Engineer: The target is an archaeal 4-vinyl reductase (4VR) domain-containing protein: MDDFYDTDVGVQTSDILVLPSTFLGTLWTELQDIGAEKARRILFNCGHTVGSSLSVNYVGMGTDDLDMVLNQAWAEAGLGHLFVLDSNKEHIVIKLENLLEIGIIGTENYCDFTAGCLSGVLEGLLQQPYSVVEEMVGEETRLFKFDKK

The starting design is a 69-residue minibinder: DEDEEIKEFIKEVVEFAKEYIKKNPGASLQELEAAWRKRREDEDDEDSEIRQALADLALLFEWAFERAR

Structure prediction before any mutation:
């Protein structure tokens, strides 16, 4: 788990004392008191609401631009390096490397906030809901597989 | 009920961020966060730690998505 003051090359915070890891860490910590199952559901739902709210800016975007937009947004937010591996509307596969949420929750836990956020973004951009399965493929890498509902 | 209140809160934060960035192109994340906090103070609203964390995350994501355009 990375501390706020442990640095790698990346995030530039000219006027901010707080990094994305602090926001996610606070959310994770506060939710652990209400029980693991409920915390997972809330994290996913919060992520989904954030993601779906964001997608309004990209109404009319097709899947051709999906990789570029998502990759750049996650990188700008300091959340990870995102690759769209399959962008068939029926089945979308997204890989995230160096996913920040893993460092906060531990390698043994699923990244429910990220899964929710991606699900919400995709639902908004493509105007259809998806189910998601997260697969652990490395210490800092996750696959998110989305299937059209 | 509580899930719906949280969802409505997040939507409010994102809508605020979209309007602020539209009026202030090139705003930094800190400027956006400061503006949101000032609005909450002006409305005499007190937010739990969870709501504050969610607001910061929503502001971060909206700011990042605008930069990715």

Where do they meet?

Analyst: The binder's first and third helices lie on a mostly helical target surface, where F23, L24, L27, C46, V50, L79 and F113 form a nonpolar patch edged by E30, S53, N57 and E76. Every structure and outcome here is predicted, with no binding measurements behind it.

Engineer: Each variant is compared with the parent, the best design so far. Take E33Q with A53P. The binder's E33 grazes target F23, and A53 rests against target T26 and L27.

Analyst: The modelled interaction gets much weaker, and no reliable pose emerges. Proline lacks a backbone amide hydrogen and probably disrupts the third helix, though its effect isn't separated from E33Q.

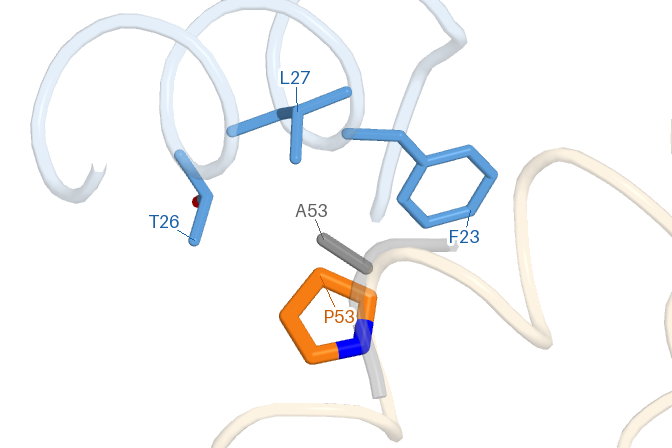
A53P laid onto the parent's pose near target F23, T26 and L27, with the old side chain gray, the new one orange and target residues blue. Each close-up shows one of several predicted models, with close polar atoms joined by dashes; the text counts only contacts that most of the models share.

Engineer: What about R37D and A64L? R37 has no lasting target contact, while A64 touches target E76 and A77.

Analyst: The predicted effect is positive, making this the parent. D37 stays out of contact, L64 reaches target I16, and the pose shifts. The first helix loses contacts around target T49, V50 and S53, but gains I42, N45 and a salt bridge from its E2 to K38. The larger leucine may favor this seating, though neither substitution is tested alone.

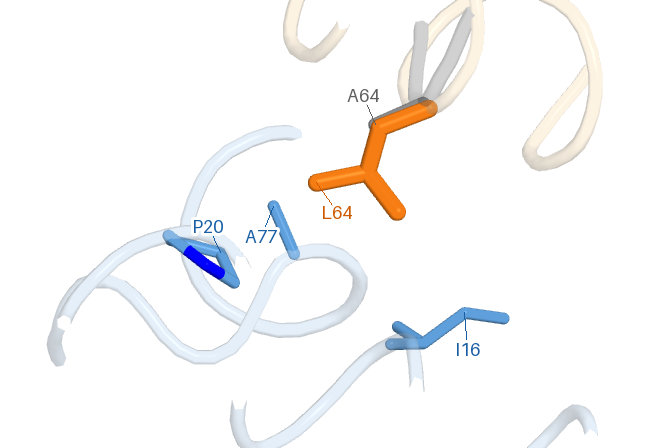
A64L with target I16, P20 and A77, the old binder laid onto the new pose.

Engineer: And I50L with R69H? I50 sits against target E30, L31 and I34, and R69 against target N57.

Analyst: The modelled interaction is about the same, so the parent stays. L50 keeps target L31, and H69 only brushes target Y58. New contacts from the binder's V14 and E66 may offset the losses.

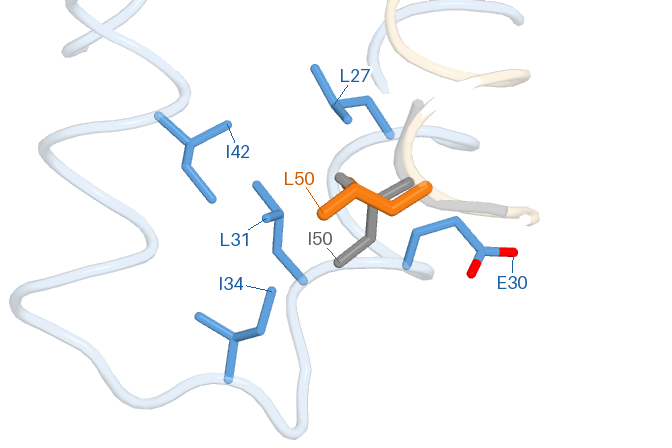
I50L beside target L27, E30, L31, I34 and I42.

Engineer: Suppose that same isoleucine changes through I50V, alongside V14D. V14 skims target T49, V50 and S53.

Analyst: The predicted effect is strongly negative, with no dependable pose. Aspartate puts a charge near a partly nonpolar surface and forms helices poorly, which could matter more than valine's missing carbon.

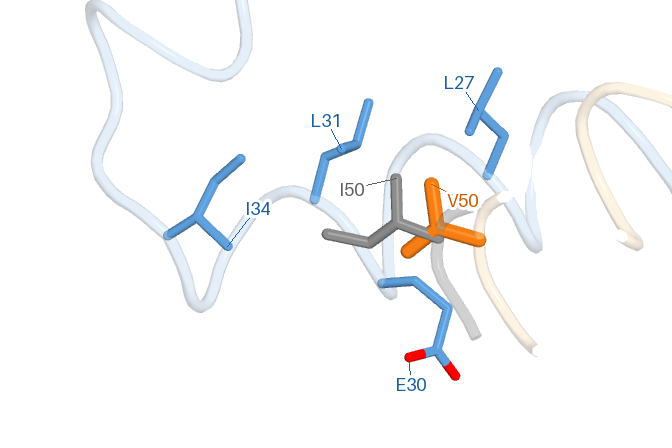
I50V near target L27, E30, L31 and I34.

Engineer: How about I50R with K7V, where K7 lies against target N45?

Analyst: The modelled interaction weakens sharply, and the binder can't be placed with confidence. Arginine may be too long or too charged beside target L31 and I34, but valine could also unsettle the first helix.

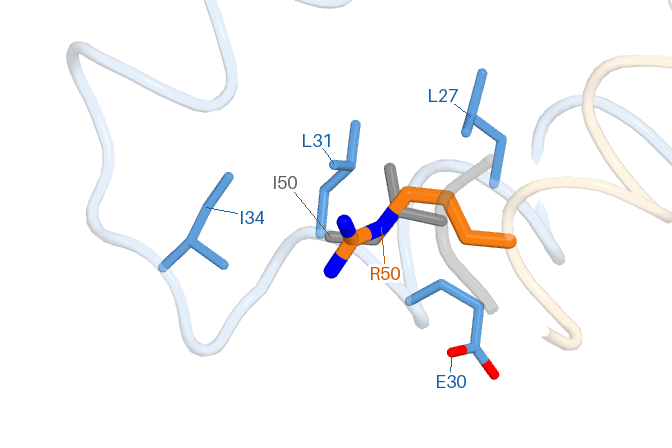
I50R near target L27, E30, L31 and I34.

Engineer: Consider L57E and F65A. L57 contacts target F23, L24 and F113, and F65 contacts target L54, A73 and L79.

Analyst: A large negative effect is predicted, without a trustworthy pose. Burying glutamate among nonpolar groups is costly, and alanine removes an aromatic ring's packing, so either could be responsible.

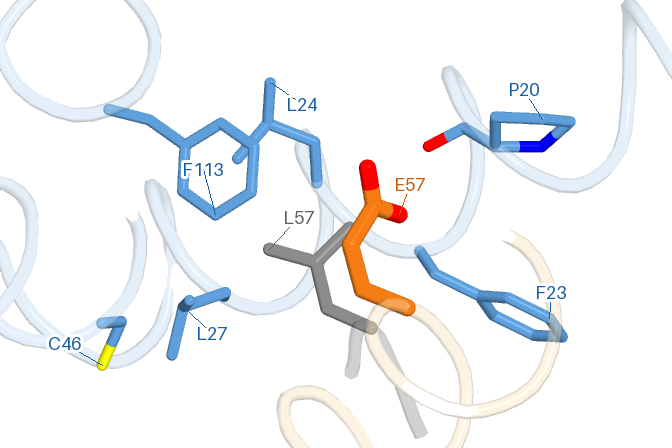
L57E amid target P20, F23, L24, L27, C46 and F113.

Engineer: What does L57R do at that spot, paired with E62R? E62 hydrogen-bonds to target S53.

Analyst: Here too the modelled interaction is far weaker and the pose uncertain. The nonpolar patch probably accommodates positive charge no better than negative, although E62R may contribute.

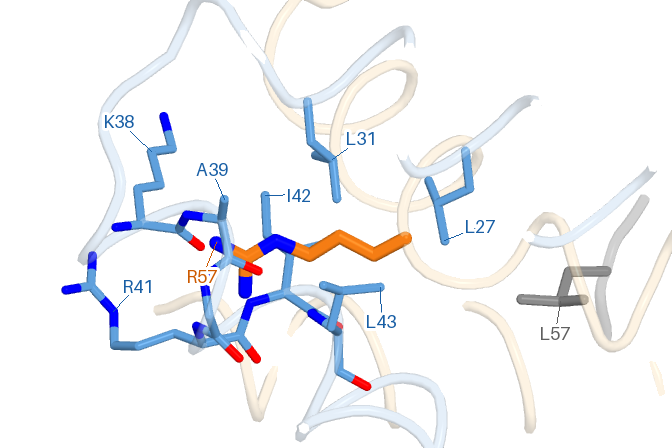
L57R laid onto the parent's pose, with target L27, L31 and K38 through L43.

Engineer: Then A58L and L60Y. A58 hardly reaches target V50, and L60 lies on target L19, P20 and F23.

Analyst: The modelled interaction gets stronger, and both carry forward. L58 meets target C46, while Y60 keeps leucine's contacts and hydrogen-bonds to the backbone of target I16. Together they seem to fill the interface better, even though the binder's K18 loses its hydrogen bonds to target S53.

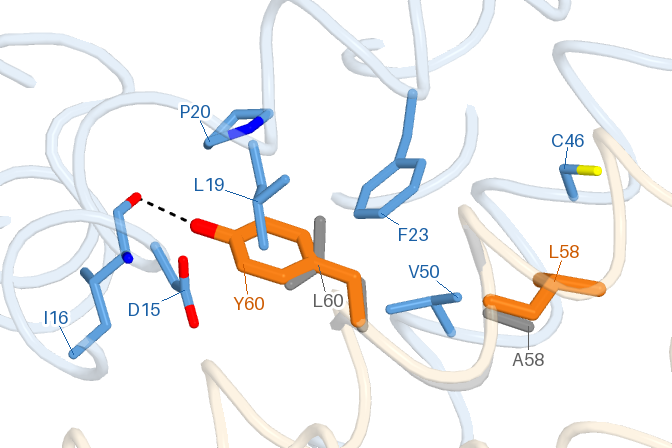
L60Y and A58L with target D15, I16, L19, P20, F23, C46 and V50.

Engineer: What happens with F61L and R69K? F61 nestles against target V50, L79 and F113, and R69 still touches target N57.

Analyst: The predicted effect is negative, and large. L61 keeps V50 and F113 but loses L79, K69 retains N57, and the binder's Y60 loses its hydrogen bond. These modest changes don't readily explain so large a drop.

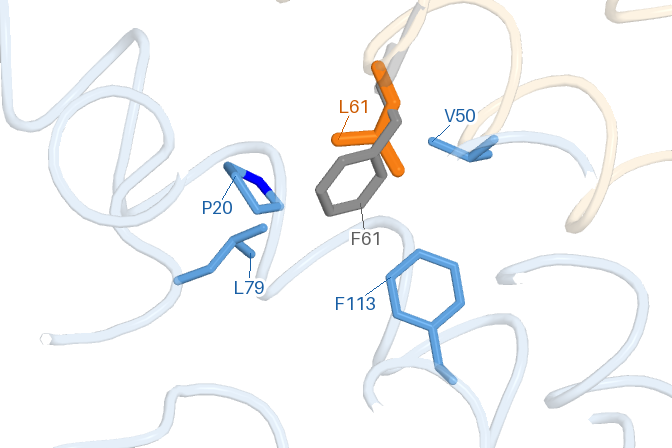
F61L among target P20, V50, L79 and F113.

Engineer: Take Q52K and L54I. Q52 makes no consistent contact, and the binder's L54 touches target L27 and C46.

Analyst: This pair strengthens the modelled interaction and becomes the parent. I54 keeps both contacts and adds target I42, while K52 stays free. Isoleucine's branching may suit that nonpolar surface, though an indirect effect of lysine remains possible.

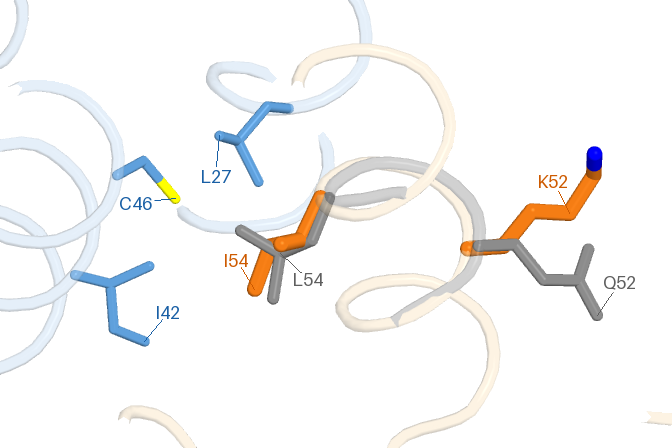
L54I and Q52K, shown with target L27, I42 and C46.

Engineer: And L57K with W63Q? L57 still lies on target F23, L24 and F113, while W63 has no regular target partner.

Analyst: The modelled interaction becomes much weaker, with no credible pose. Every charge placed at binder position 57 shares this outcome, which suggests it needs a nonpolar residue, although each comes with a second substitution.

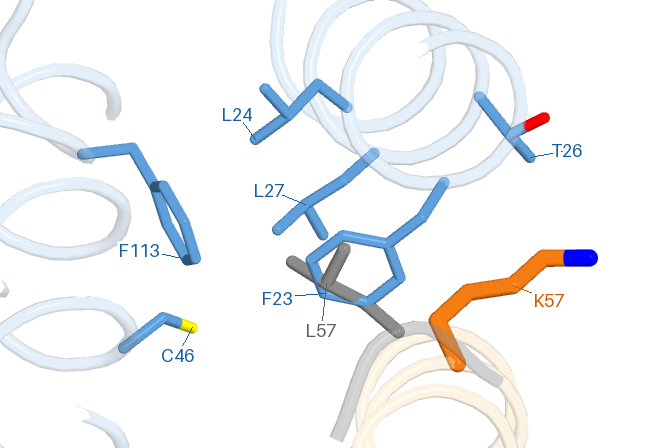
L57K amid target F23, L24, T26, L27, C46 and F113.

Engineer: What of E33K and L64W? E33 grazes target F23, and L64 now rests on target A77.

Analyst: The predicted effect is neutral, so neither is kept. W64 covers target E76 as well as A77, and K33 has no stable contact. This edge seems to have room for bulk without rewarding it.

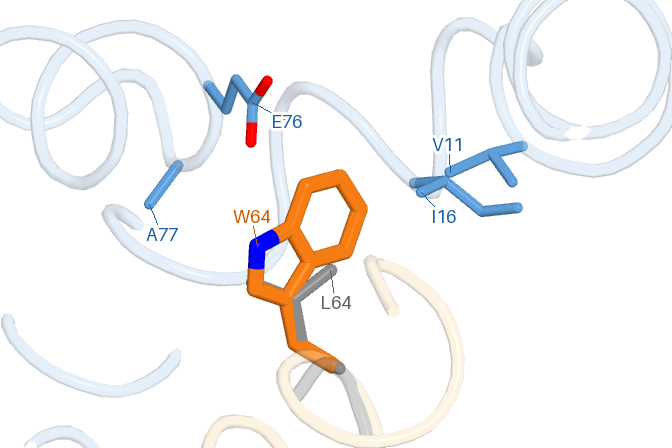
L64W near target V11, I16, E76 and A77.

Engineer: Next come Q30H and L58M. The binder's Q30 has no steady partner, and L58 touches target C46.

Analyst: Little changes in the modelled interaction, and the parent stands. H30 stays free, while M58 extends to target T49 and V50 as well. Flexible methionine apparently fits, but touching more residues need not mean a better prediction.

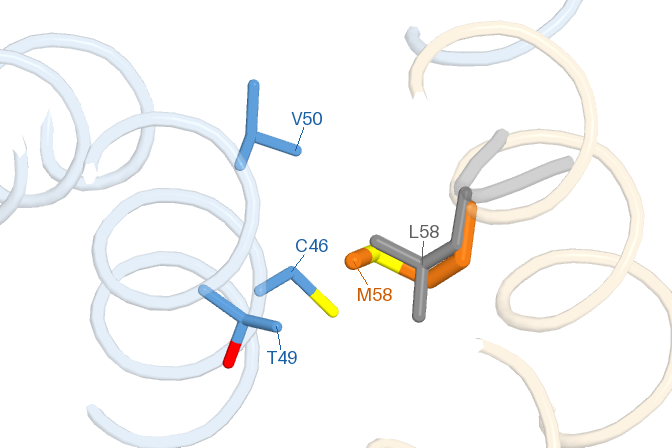
L58M beside target C46, T49 and V50.

Engineer: How do I50N and Y60M fare? I50 contacts target E30 and L31, and Y60 covers target L19, P20 and F23.

Analyst: They leave the modelled interaction roughly unchanged and aren't adopted. N50 makes only glancing contacts, while M60 keeps all of tyrosine's packing partners. So binder position 50 can apparently take a small polar residue, and nonpolar coverage may matter more than a hydroxyl at 60.

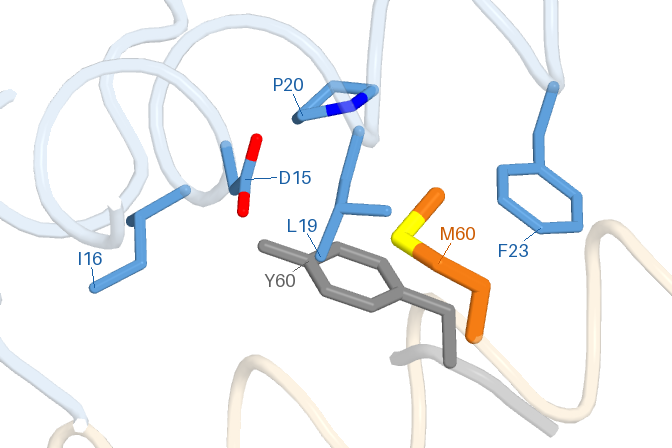
Y60M with target D15, I16, L19, P20 and F23.

Engineer: What about F61Y and E62G? F61 contacts target V50, L79 and F113, and E62 hydrogen-bonds to target S53.

Analyst: The predicted effect is again neutral, leaving the parent in place. Y61 keeps those contacts and adds target P20, while glycine gives up the hydrogen bond. That bond looks dispensable, unless tyrosine compensates for it.

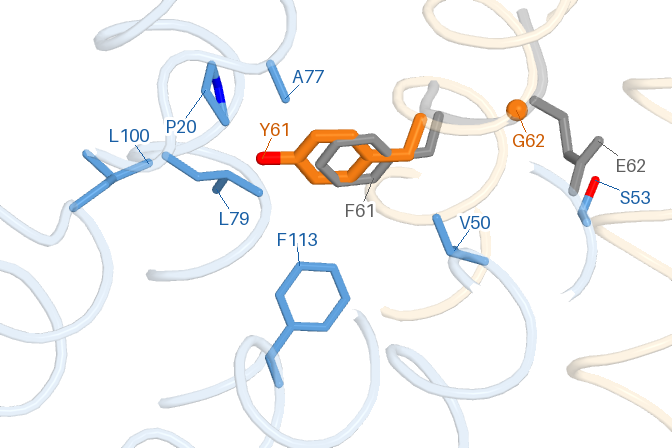
F61Y and E62G with target P20, V50, S53, A77, L79, L100 and F113.

Engineer: Consider A53H with L57F. A53 touches target T26 and L27, and L57 touches target F23, L24 and F113.

Analyst: The predicted effect is positive, giving a new parent. F57 keeps leucine's partners and adds target L27 and C46, while H53 lies against target T26 and E30. The binder's E49 also no longer sits close to the like-charged E30. Fuller packing and less repulsion could both help, so the credit stays with the pair.

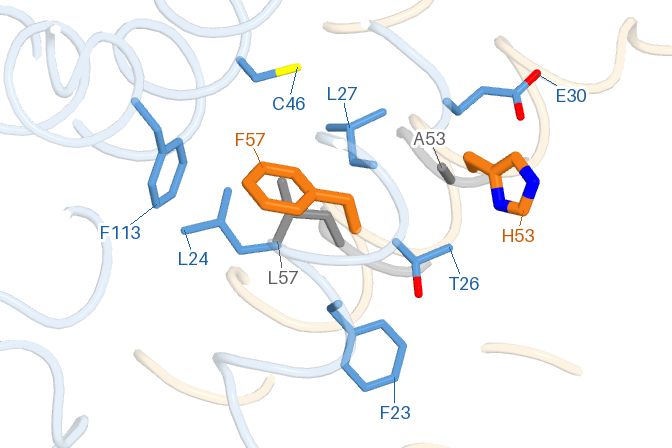
L57F and A53H with target F23, L24, T26, L27, E30, C46 and F113.

Engineer: And W36F with D56A? W36 has no persistent target contact, and D56 leans on target F23.

Analyst: The modelled interaction holds level, so the parent remains. F36 stays out of contact and A56 still meets F23, suggesting that this contact doesn't need the carboxylate.

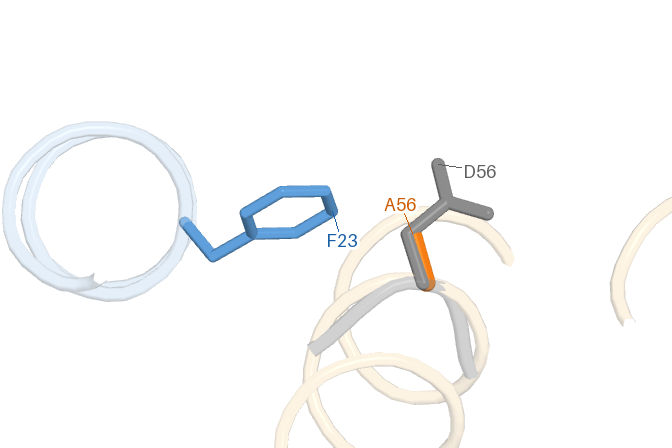
D56A beside target F23.

Engineer: Take K11E and F61I. K11 brushes target T49, and F61 now contacts target P20, L79 and F113.

Analyst: There is no clear predicted effect, and neither is retained. E11 still brushes T49, while I61 trades P20 for target V50 and keeps the others. A ring therefore seems optional at 61. Isoleucine holds L79 where leucine loses it, but differing parents and partner substitutions cloud that comparison.

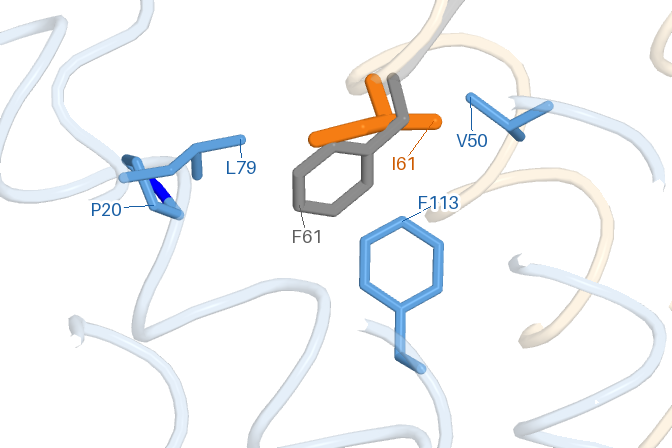
F61I among target P20, V50, L79 and F113.

Engineer: What about D3E and D45K? D3 forms a salt bridge with target R41, and D45 sits in a loop without a steady partner.

Analyst: The modelled interaction stays much as it is, and so does the parent. E3 preserves the bridge and K45 remains free, although the binder's E2 loses its bridge to target K38. Either acid seems able to reach R41.

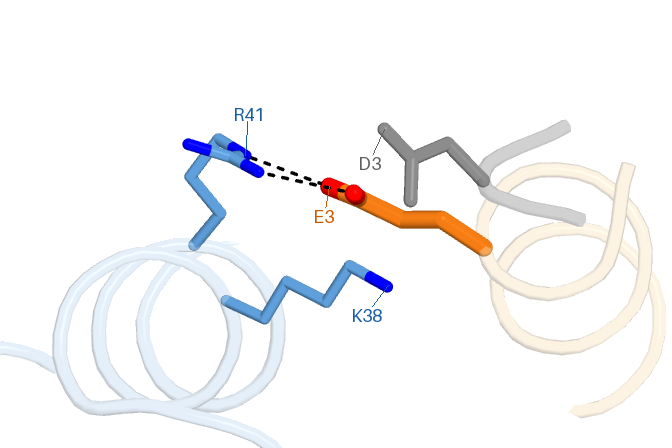
D3E near target K38 and R41.

Engineer: Which design comes out best overall?

Analyst: The one carrying R37D, Q52K, A53H, L54I, L57F, A58L, L60Y and A64L. Its modelled interaction is far stronger than the starting design's, and its interface is confidently predicted.

Its sequence is: DEDEEIKEFIKEVVEFAKEYIKKNPGASLQELEAAWDKRREDEDDEDSEIRKHIADFLLYFEWLFERAR

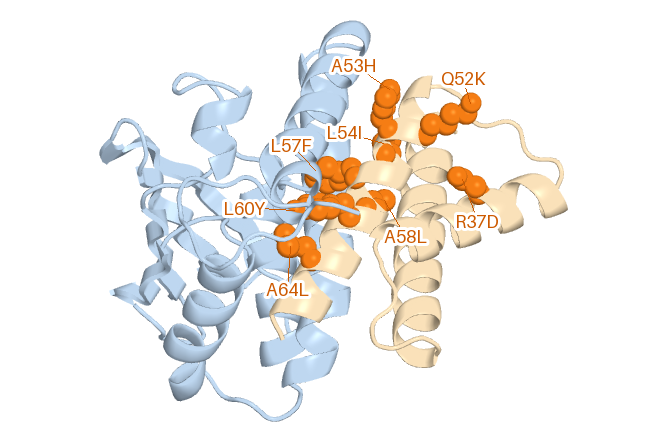
The final complex, with the target pale blue, the binder pale orange and side chains that differ from the start as orange spheres.

Engineer: So what does this target want from a binder?

Analyst: The predictions favor a continuous nonpolar face on the third helix, though paired substitutions leave individual contributions uncertain. At its center, F57 covers target F23, L24, L27, C46 and F113, flanked by I54 on target I42 and L58 on target C46. Position 60 suits tyrosine or methionine over target L19, P20 and F23. Position 61 takes phenylalanine, tyrosine or isoleucine against target L79 and F113, and F65 spans target V50, L54, W74, A77 and L79.

Around that core, the predictions favor H53 beside target T26 and E30, and leucine or tryptophan at 64 over target A77. The first helix supplies nonpolar I6, I10 and V14, plus acids facing target K38 and R41. Binder positions 50, 56 and 62 appear more forgiving.

They argue most consistently against a charge at 57. Proline at 53, aspartate at 14, arginine at 50, leucine at 61 and alanine at 65 also look best avoided, although each appears in just one variant, alongside another substitution.